Minibinder mutants against a hydroxymyristoyl-ACP dehydratase

The target is hydroxymyristoyl-ACP dehydratase from an unclassified Proteiniphilum.

Target sequence: MWIDNYFTINRKSRIENADIYDVELNPDSEIYKGHFPGEPVSPGVCSIGMIVACASRSIGSPLEIHKISRCRFLSVISPQNKPDLQIRIELTDAVLADKKPGKVYQIEASIKHKELVCLSLKGELAERSGEV

Starting binder: MSIREAFERALKKAKEKGPGKKFKASELGLSPEDEKRLRRIVKLSLGNYKPFFEDEEEEEGEFDEDYIITPEERELLRLIRDNPPEIFKELN

Predicted starting complex, target first:
């Protein structure tokens, strides 16, 4: 699947309120054949997808993006220049959502290469209903 | 118009313009609401790399307020994420 071919989680740790995922991009991912030939660049949705995949792992349930309150694309992510990334995931239970099925989490996340922040995200993730 | 149709229209215009060329979102003939949704989807899809729109250089206002992602928008983003070679080949 796209996740298995796109990146690998090398380490998970926890610091204060956040989970820290040390990840490695796969430069041979099929993603880069279309985005873009000769100039591999991670699409924005794949970077957000890494955040959601890591958050899903932190919760132990598949999550999906529900709301974006702030998103900044600050530096281009490429497997050639930024193969090793640190993804910081801070999750807080949302207020009880009697009007919504499933559980919702507030998320603050970032993707860094060394000290360079490449992407920052604030929003809400919801548990996906259904299987798979 | 559906968000998927709007996105496909944008990709077709980008292909017609050629690699590295930008165009105004107004050239797509969309309602203001649909144009706003499309700009968000394009920004989420591409980030700051090879944007389509000439007038996108304004500050990153697309995400300065809460954006509730609709089921249709989420499905489109999933398709884009899962199929980048097929979706972006038109931007070569």
């Amino acid at each position: 699947m796209w996740i298995d071919n796109y990146f690998t989680i090398n380490r998970k740790s926890r610091i204060e309120n956040a989970d820290i995922y040390d990840v490695e991009l796969n430069p041979d991912s099929e993603i880069y054949k279309g985005h873009f030939p000769g100039e591999p660049v991670s699409p924005g949705v794949c970077s957000i997808g890494m955040i959601v995949a890591c958050a899903s792992r932190s919760i132990g349930s598949p999550l999906e993006i529900h709301k974006i309150s702030r998103c900044r694309f600050l530096s281009v992510i490429s497997p050639q220049n930024k193969p090793d990334l640190q993804i910081r995931i801070e999750l807080t239970d949302a207020v009880l959502a009697d009007k919504k099925p499933g559980k919702v989490y507030q998320i603050e996340a970032s993707i860094k290469h060394k000290e360079l922040v490449c992407l920052s995200l604030k929003g809400e993730l919801a548990e996906r209903s259904g299987e798979v | 118009m559906s968000i998927r149709e709007a996105f496909e229209r944008a990709l077709k215009k980008a292909k017609e313009k050629g690699p590295g060329k930008k165009f105004k979102a107004s050239e797509l003939g969309l309602s203001p609401e649909d144009e706003k949704r499309l700009r968000r989807i394009v920004k989420l899809s591409l980030g700051n790399y090879k944007p389509f729109f000439e007038d996108e250089e304004e500050e990153e206002g697309e995400f300065d307020e809460d954006y509730i992602i609709t089921p249709e928008e989420r499905e489109l983003l999933r398709l884009i994420r899962d199929n980048p070679p097929e979706i972006f080949k038109e931007l070569n």

Every structure and every verdict on binding here is computed, and none has been measured.

The first mutant changes the binder's glutamate 35 to glutamine, lysine 50 to glutamate and arginine 81 to leucine, and the calculation strongly disfavors it against the start. Lys50 lies against target Phe36 and forms a salt bridge with Glu39, whereas a glutamate, sharing that residue's charge, keeps neither contact. In helix 3, Arg81 reaches target Trp2, Val45 and Cys46, and the shorter leucine gives up Cys46. Position 35 makes no lasting contact, so the other swaps are the likelier causes.

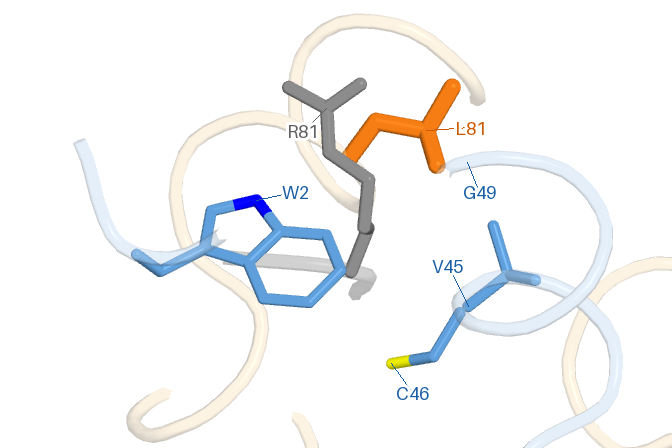
Arginine 81 to leucine, with the old side chain gray, the new one orange, and target Trp2, Val45, Cys46 and Gly49 blue. In every panel, a dashed line is a polar contact in that particular model; a bond that most other predictions lack is treated as absent in the text.

Swapping proline 85 to threonine is predicted to strengthen binding. The proline, in helix 3, simply rests on the target loop at Glu30, Ile31 and Gly34. Threonine hydrogen bonds to the backbone of those residues and leans on Lys33 and Gly34, so its hydroxyl plausibly suits this exposed main chain. The mutant becomes the current lead.

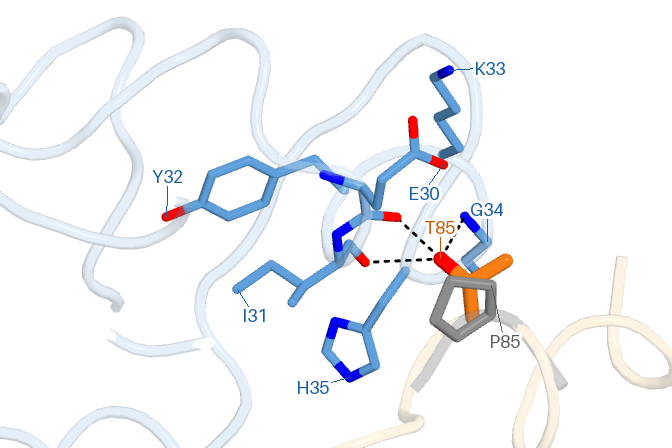
Proline 85 to threonine, beside target Glu30 through His35.

Proline 84 to arginine with asparagine 92 to serine is predicted to be very damaging. Arginine hydrogen bonds to target His35 and retains Pro43, but leaves Ile31, and the neighboring Thr85 loses part of its hold. At the binder's C-terminus, serine lacks the asparagine's bond to the backbone of target Gly34. Either swap could be responsible.

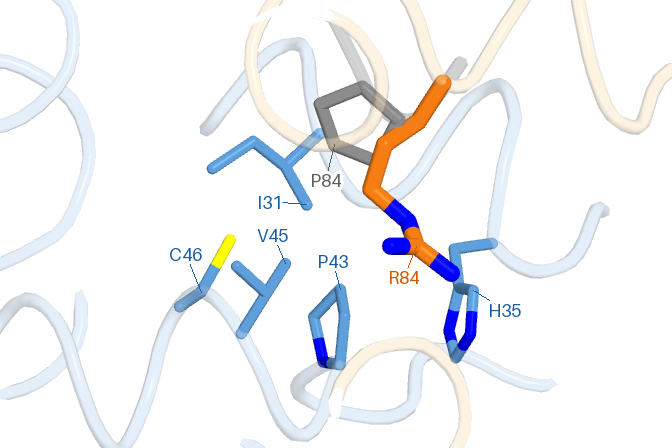
Proline 84 to arginine, near target Ile31, His35 and Pro43.

The calculation heavily disfavors serine 45 to valine, glycine 47 to valine and phenylalanine 88 to asparagine together. Ser45, in helix 2, makes a backbone hydrogen bond with target Gly44 that Val45 does not. Val47 presses on target Phe73, which glycine only grazes, while binder Lys43 and Asn48 lose that ring, suggesting crowding. Asn88 sits against target Gly34 instead of covering His35.

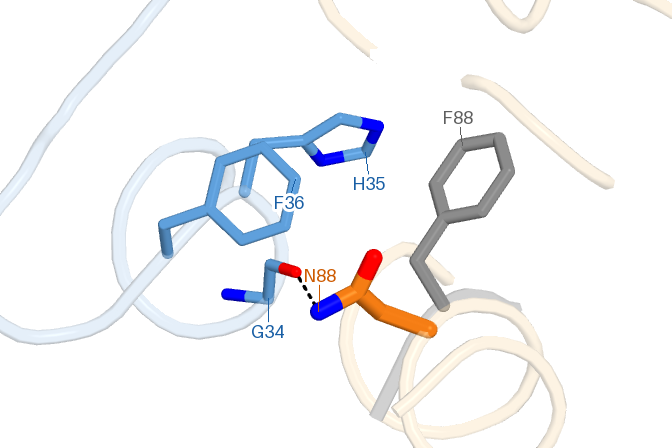
Phenylalanine 88 to asparagine, by target Gly34, His35 and Phe36.

On its own, phenylalanine 88 to tyrosine is predicted to weaken binding. Both rings lie on target His35, but with tyrosine, binder Arg81 loses target Cys46, Pro84 loses Pro43, and Thr85 loses its bond to Ile31. The added hydroxyl may nudge helix 3 out of place.

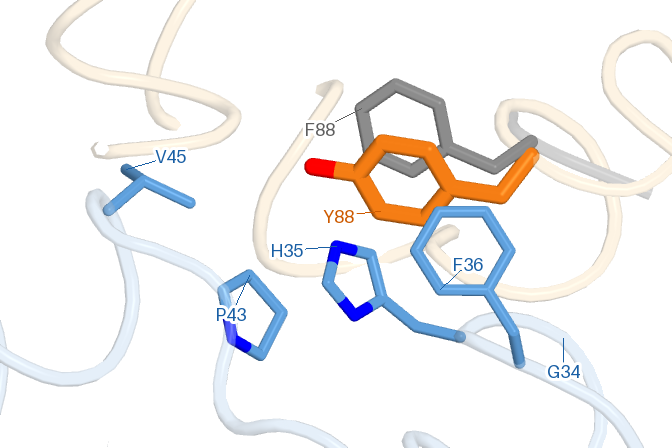
Phenylalanine 88 to tyrosine, near target His35, Phe36 and Pro43.

A mutant carrying serine 45 to leucine and tyrosine 49 to arginine is disfavored by the calculation. Leu45 keeps the backbone bond to target Gly44 and adds contact with Val45. The larger change is in the loop after helix 2: Tyr49 nestles among target Phe36, Glu39, Val41 and Val76, while arginine turns to Phe73 and Leu74. Vacating that largely nonpolar patch may outweigh the gains.

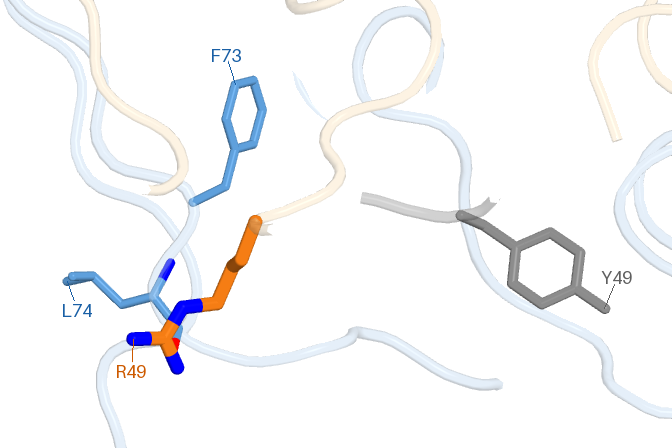
Tyrosine 49 to arginine, with the old binder laid onto the new pose, beside target Phe73 and Leu74.

Lysine 50 to arginine, glutamate 62 to tyrosine and threonine 85 to alanine are predicted to be tolerated as a set, with no clear change. Arg50 stays on target Phe36 and forms a salt bridge with Glu39, and position 62 has no persistent contact. Ala85 trades the threonine's hydrogen bonds for a nonpolar contact with target Ile31. Gains and losses may cancel, or those bonds may be dispensable. The current lead stays.

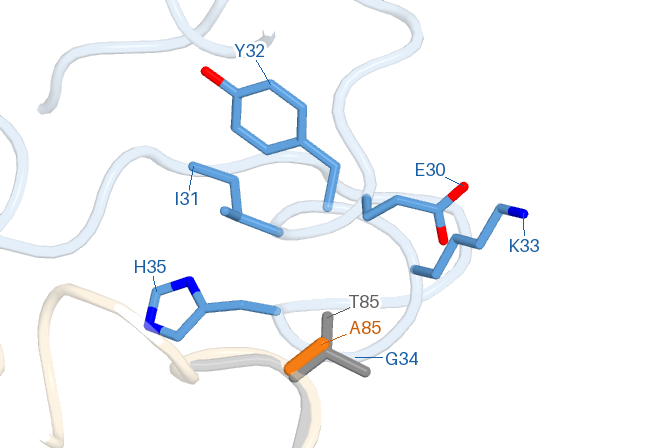
Threonine 85 to alanine, along target Glu30 through His35.

Changing only proline 84 to tryptophan leaves predicted binding about level. The indole keeps target Ile31 and Pro43 and adds packing and a hydrogen bond at His35. Meanwhile binder Tyr49 loses Val41 and its bond to Glu39, which may offset the gain. There is evidently room for a large ring, but the swap is not kept here.

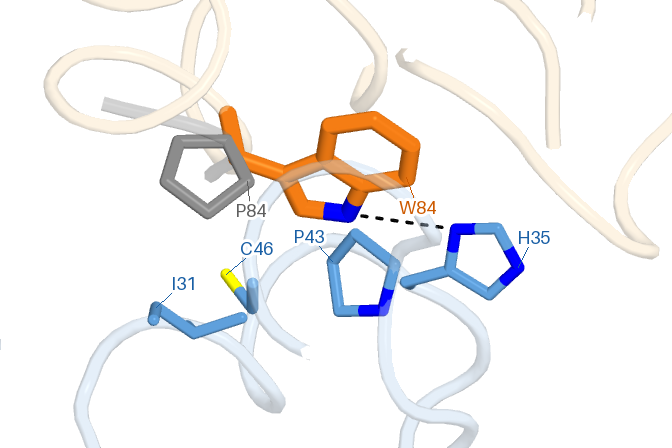
Proline 84 to tryptophan, among target Ile31, His35 and Pro43.

Binding is predicted to weaken with serine 45 to glutamine and arginine 74 to alanine. Gln45 preserves the backbone bond to target Gly44 and adds a hydrogen bond to His35. Arg74, in helix 3, forms a salt bridge with target Glu64 and bonds to the backbone of Ile65, and alanine can do neither. Losing this anchor on the target's strand is a likely cost, though it is not tested alone.

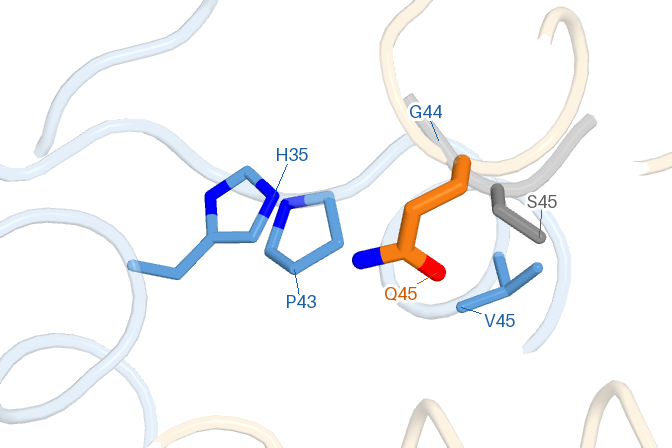
Serine 45 to glutamine, near target His35, Gly44 and Val45.

The combination of alanine 25 to proline, proline 84 to tryptophan and threonine 85 to alanine is favored by the calculation. Pro25 is in a loop with no lasting target contact. Trp84 rests on target Pro43 and Ala85 on Ile31, while Phe88 leaves His35. Helix 2 also engages further, with Leu44 reaching target Ile48 and Leu46 making a backbone bond to Gly44. Trp84 and Ala85 have each appeared in a neutral mutant, so the benefit may come from their pairing or from Pro25. All three pass into the current lead.

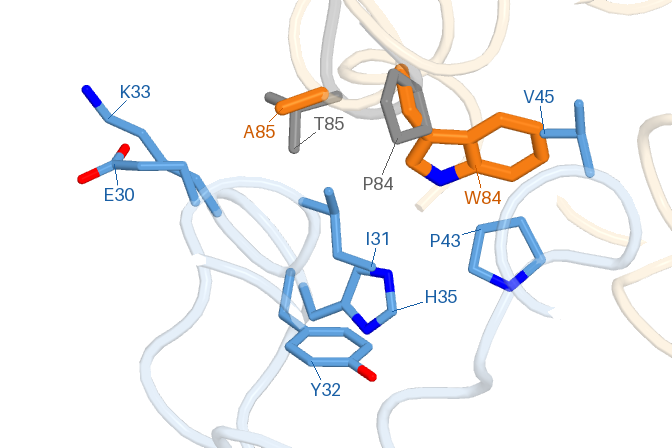
Threonine 85 to alanine and proline 84 to tryptophan, near target Ile31, His35 and Pro43.

Leucine 46 to isoleucine plus glutamate 65 to asparagine is predicted to be damaging. Ile46 only brushes target Gly44, without the leucine's backbone bond, perhaps because a beta-branched side chain fits poorly in this part of helix 2. Binder Arg81 also loses target Cys46. Loop position 65 stays at the fringe of target Ile68 and Ser69.

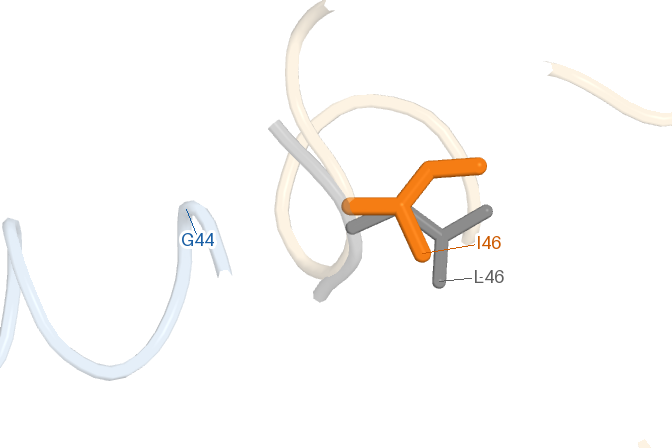
Leucine 46 to isoleucine, next to target Gly44.

With serine 45 to leucine and glycine 47 to isoleucine, predicted binding weakens sharply. Leu45 touches target Val45, but the backbone bonds from binder positions 45 and 46 disappear. Ile47 meets target Phe73 and binder Lys43 loses it, as happens with Val47. Added bulk may be holding the two main chains apart.

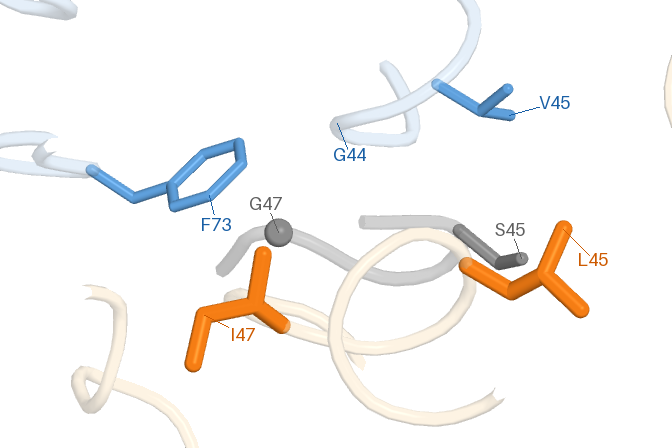
Serine 45 to leucine and glycine 47 to isoleucine, facing target Gly44, Val45 and Phe73.

The calculation disfavors leucine 46 to tyrosine paired with glycine 47 to proline. Tyr46 makes no stable target contact, forfeiting the backbone bond to Gly44. Pro47 sits against target Gly44 and Phe73, while binder Ser45 loses its bond to Val45 and Leu44 loses Ile48. Proline's constrained backbone may distort this close approach.

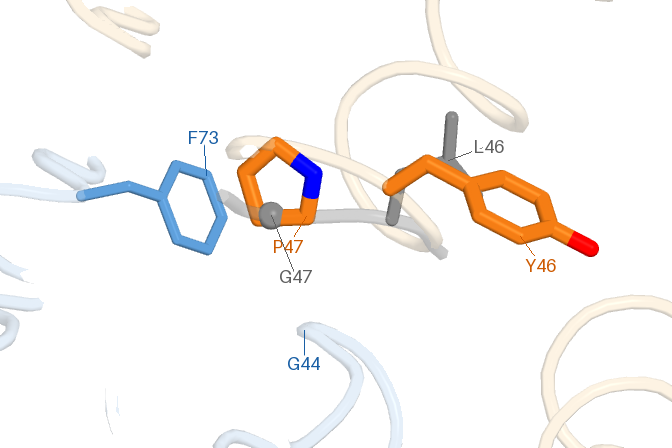
Glycine 47 to proline and leucine 46 to tyrosine, by target Gly44 and Phe73.

Glutamate 65 to histidine is predicted to be tolerated, with essentially no effect, and is not carried forward. Either side chain merely skims target Ile68 and Ser69. This indifference hints that Ile46, more than Asn65, accounts for the earlier decline of that pair.

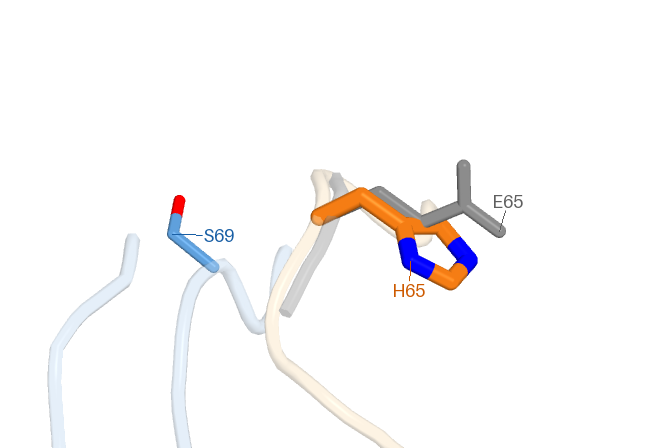
Glutamate 65 to histidine, near target Ser69.

Serine 45 to arginine with leucine 46 to isoleucine is predicted to weaken binding greatly. Arg45 retains the backbone bonds to target Gly44 and Val45, but Ile46 again lacks its bond to Gly44 and now lies on His35. Binder Leu44 loses target Ile48, and Asn48 loses Phe73 and Val76. Renewed bonds from Tyr49 and Lys50 to target Glu39 apparently cannot compensate.

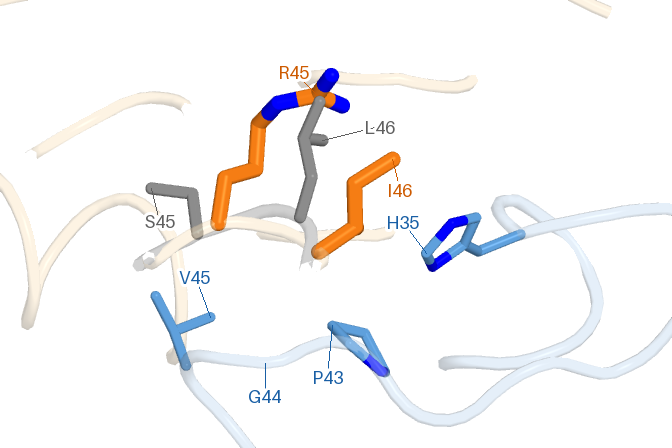
Serine 45 to arginine and leucine 46 to isoleucine, near target His35, Gly44 and Val45.

The single swap leucine 44 to glutamate is predicted to be severely damaging. Leu44, in helix 2, tucks against target Ile48 and Ile68 and makes a backbone bond with Val45. With glutamate, the calculation cannot place the binder reliably, so there are no new contacts to interpret. The cost of burying a charge among nonpolar side chains is the probable reason.

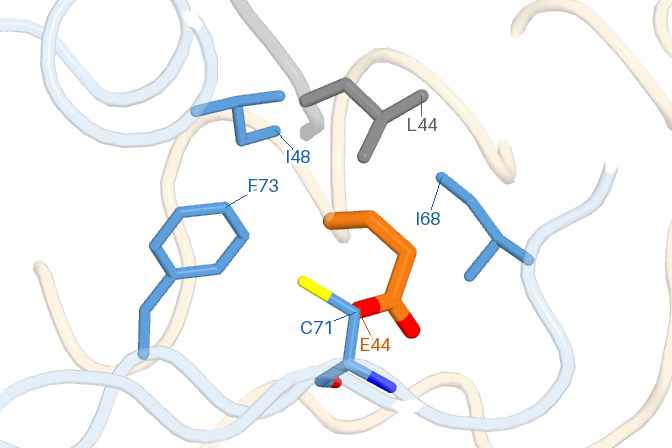
Leucine 44 to glutamate, laid onto the earlier design's pose, among target Ile48, Ile68, Cys71 and Phe73.

Glycine 47 to alanine, glutamate 65 to lysine and arginine 81 to lysine make a mutant that the calculation strongly disfavors. Even alanine meets target Phe73, and binder Leu46 again loses its bond to Gly44. Lys81 keeps target Trp2 and Val45 but, like leucine, misses Cys46. Lys65 remains peripheral, which points toward the other swaps without separating them.

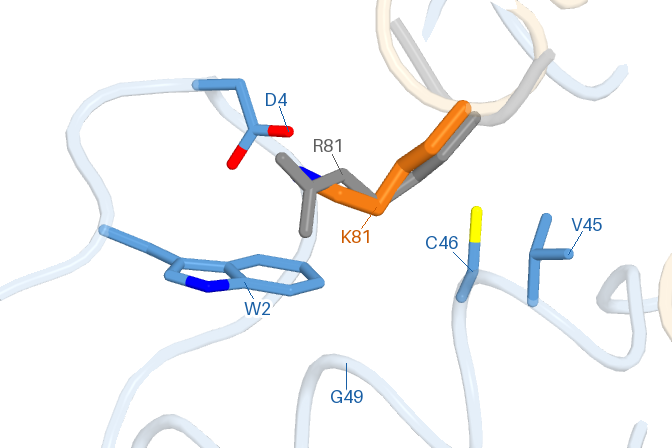
Arginine 81 to lysine, near target Trp2, Val45 and Cys46.

Glutamate 62 to tyrosine with glutamate 72 to aspartate is predicted to be advantageous. Neither position, one in a loop and one in helix 3, touches the target consistently before or after. Binder Ile69 gains target His66 and Ala85 loses Ile31, but the contacts do not explain the improvement. Both swaps join the current lead.

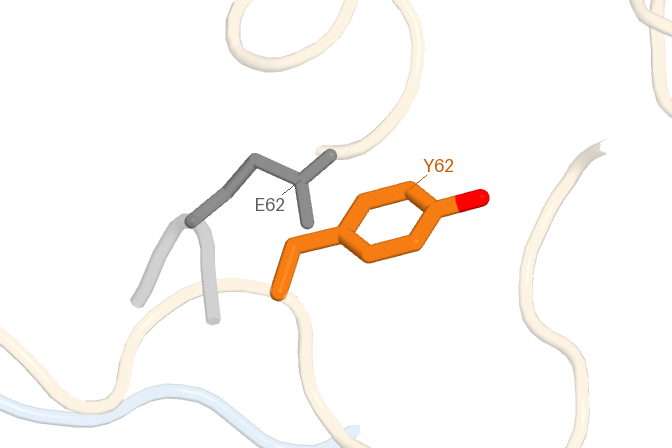
Glutamate 62 to tyrosine, with no target residue close enough to draw.

Tyrosine 67 to glycine with isoleucine 69 to valine is predicted to weaken binding. Both residues lie in the loop that runs along a target strand, and their backbone bonds to target Ile68 and His66 survive. However, Val69 no longer rests on His66, and binder Asp66 loses its packing on target Lys67 and its bond to Ser69. A flexible glycine and a smaller side chain may loosen the loop.

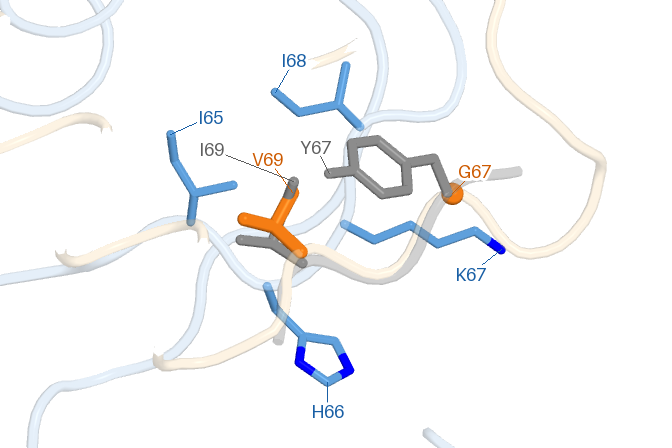
Isoleucine 69 to valine and tyrosine 67 to glycine, along target Ile65 through Ile68.

The best design overall carries Pro25, Tyr62, Asp72, Trp84 and Ala85. The calculation favors it by a wide margin over the start and models its interface with confidence.

Final binder: MSIREAFERALKKAKEKGPGKKFKPSELGLSPEDEKRLRRIVKLSLGNYKPFFEDEEEEEGYFDEDYIITPDERELLRLIRDNWAEIFKELN

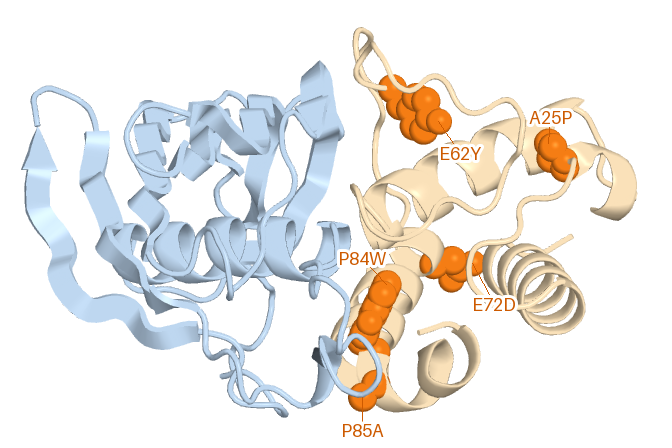
The final complex, with the target pale blue, the binder pale orange, and side chains that differ from the start as orange spheres.

The predictions favor a binder that sets a nonpolar side chain, here Leu44, against target Ile48, Ile68 and Cys71, and they strongly disfavor glutamate there. Beside it, the backbone of binder positions 44 to 46 should bond to target Gly44 and Val45. Ser45, Leu46 and Gly47 appear to suit this tight spot: every mutant that replaces one does worse, although none of those swaps is tested alone. Bulk at 47, next to target Phe73, looks especially risky.

Along the target strand from Glu64 to Cys71, the favored design keeps backbone pairing through Tyr67 and Ile69, nonpolar packing from Phe63 and Ile69, and opposite charges, with Asp66 at target Lys67 and Arg74 at Glu64. Elsewhere the predictions lean toward an aromatic residue at 49 near target Val41, and a long arginine at 81 spanning Trp2, Val45 and Cys46. Tryptophan at 84 fits over target Ile31 and Pro43, with a small alanine beside it at 85. Phenylalanine is preferred to tyrosine at 88, at least in the earlier lead where they are compared. Position 65 appears to contribute little, and gains that accompany swaps without target contact remain unexplained.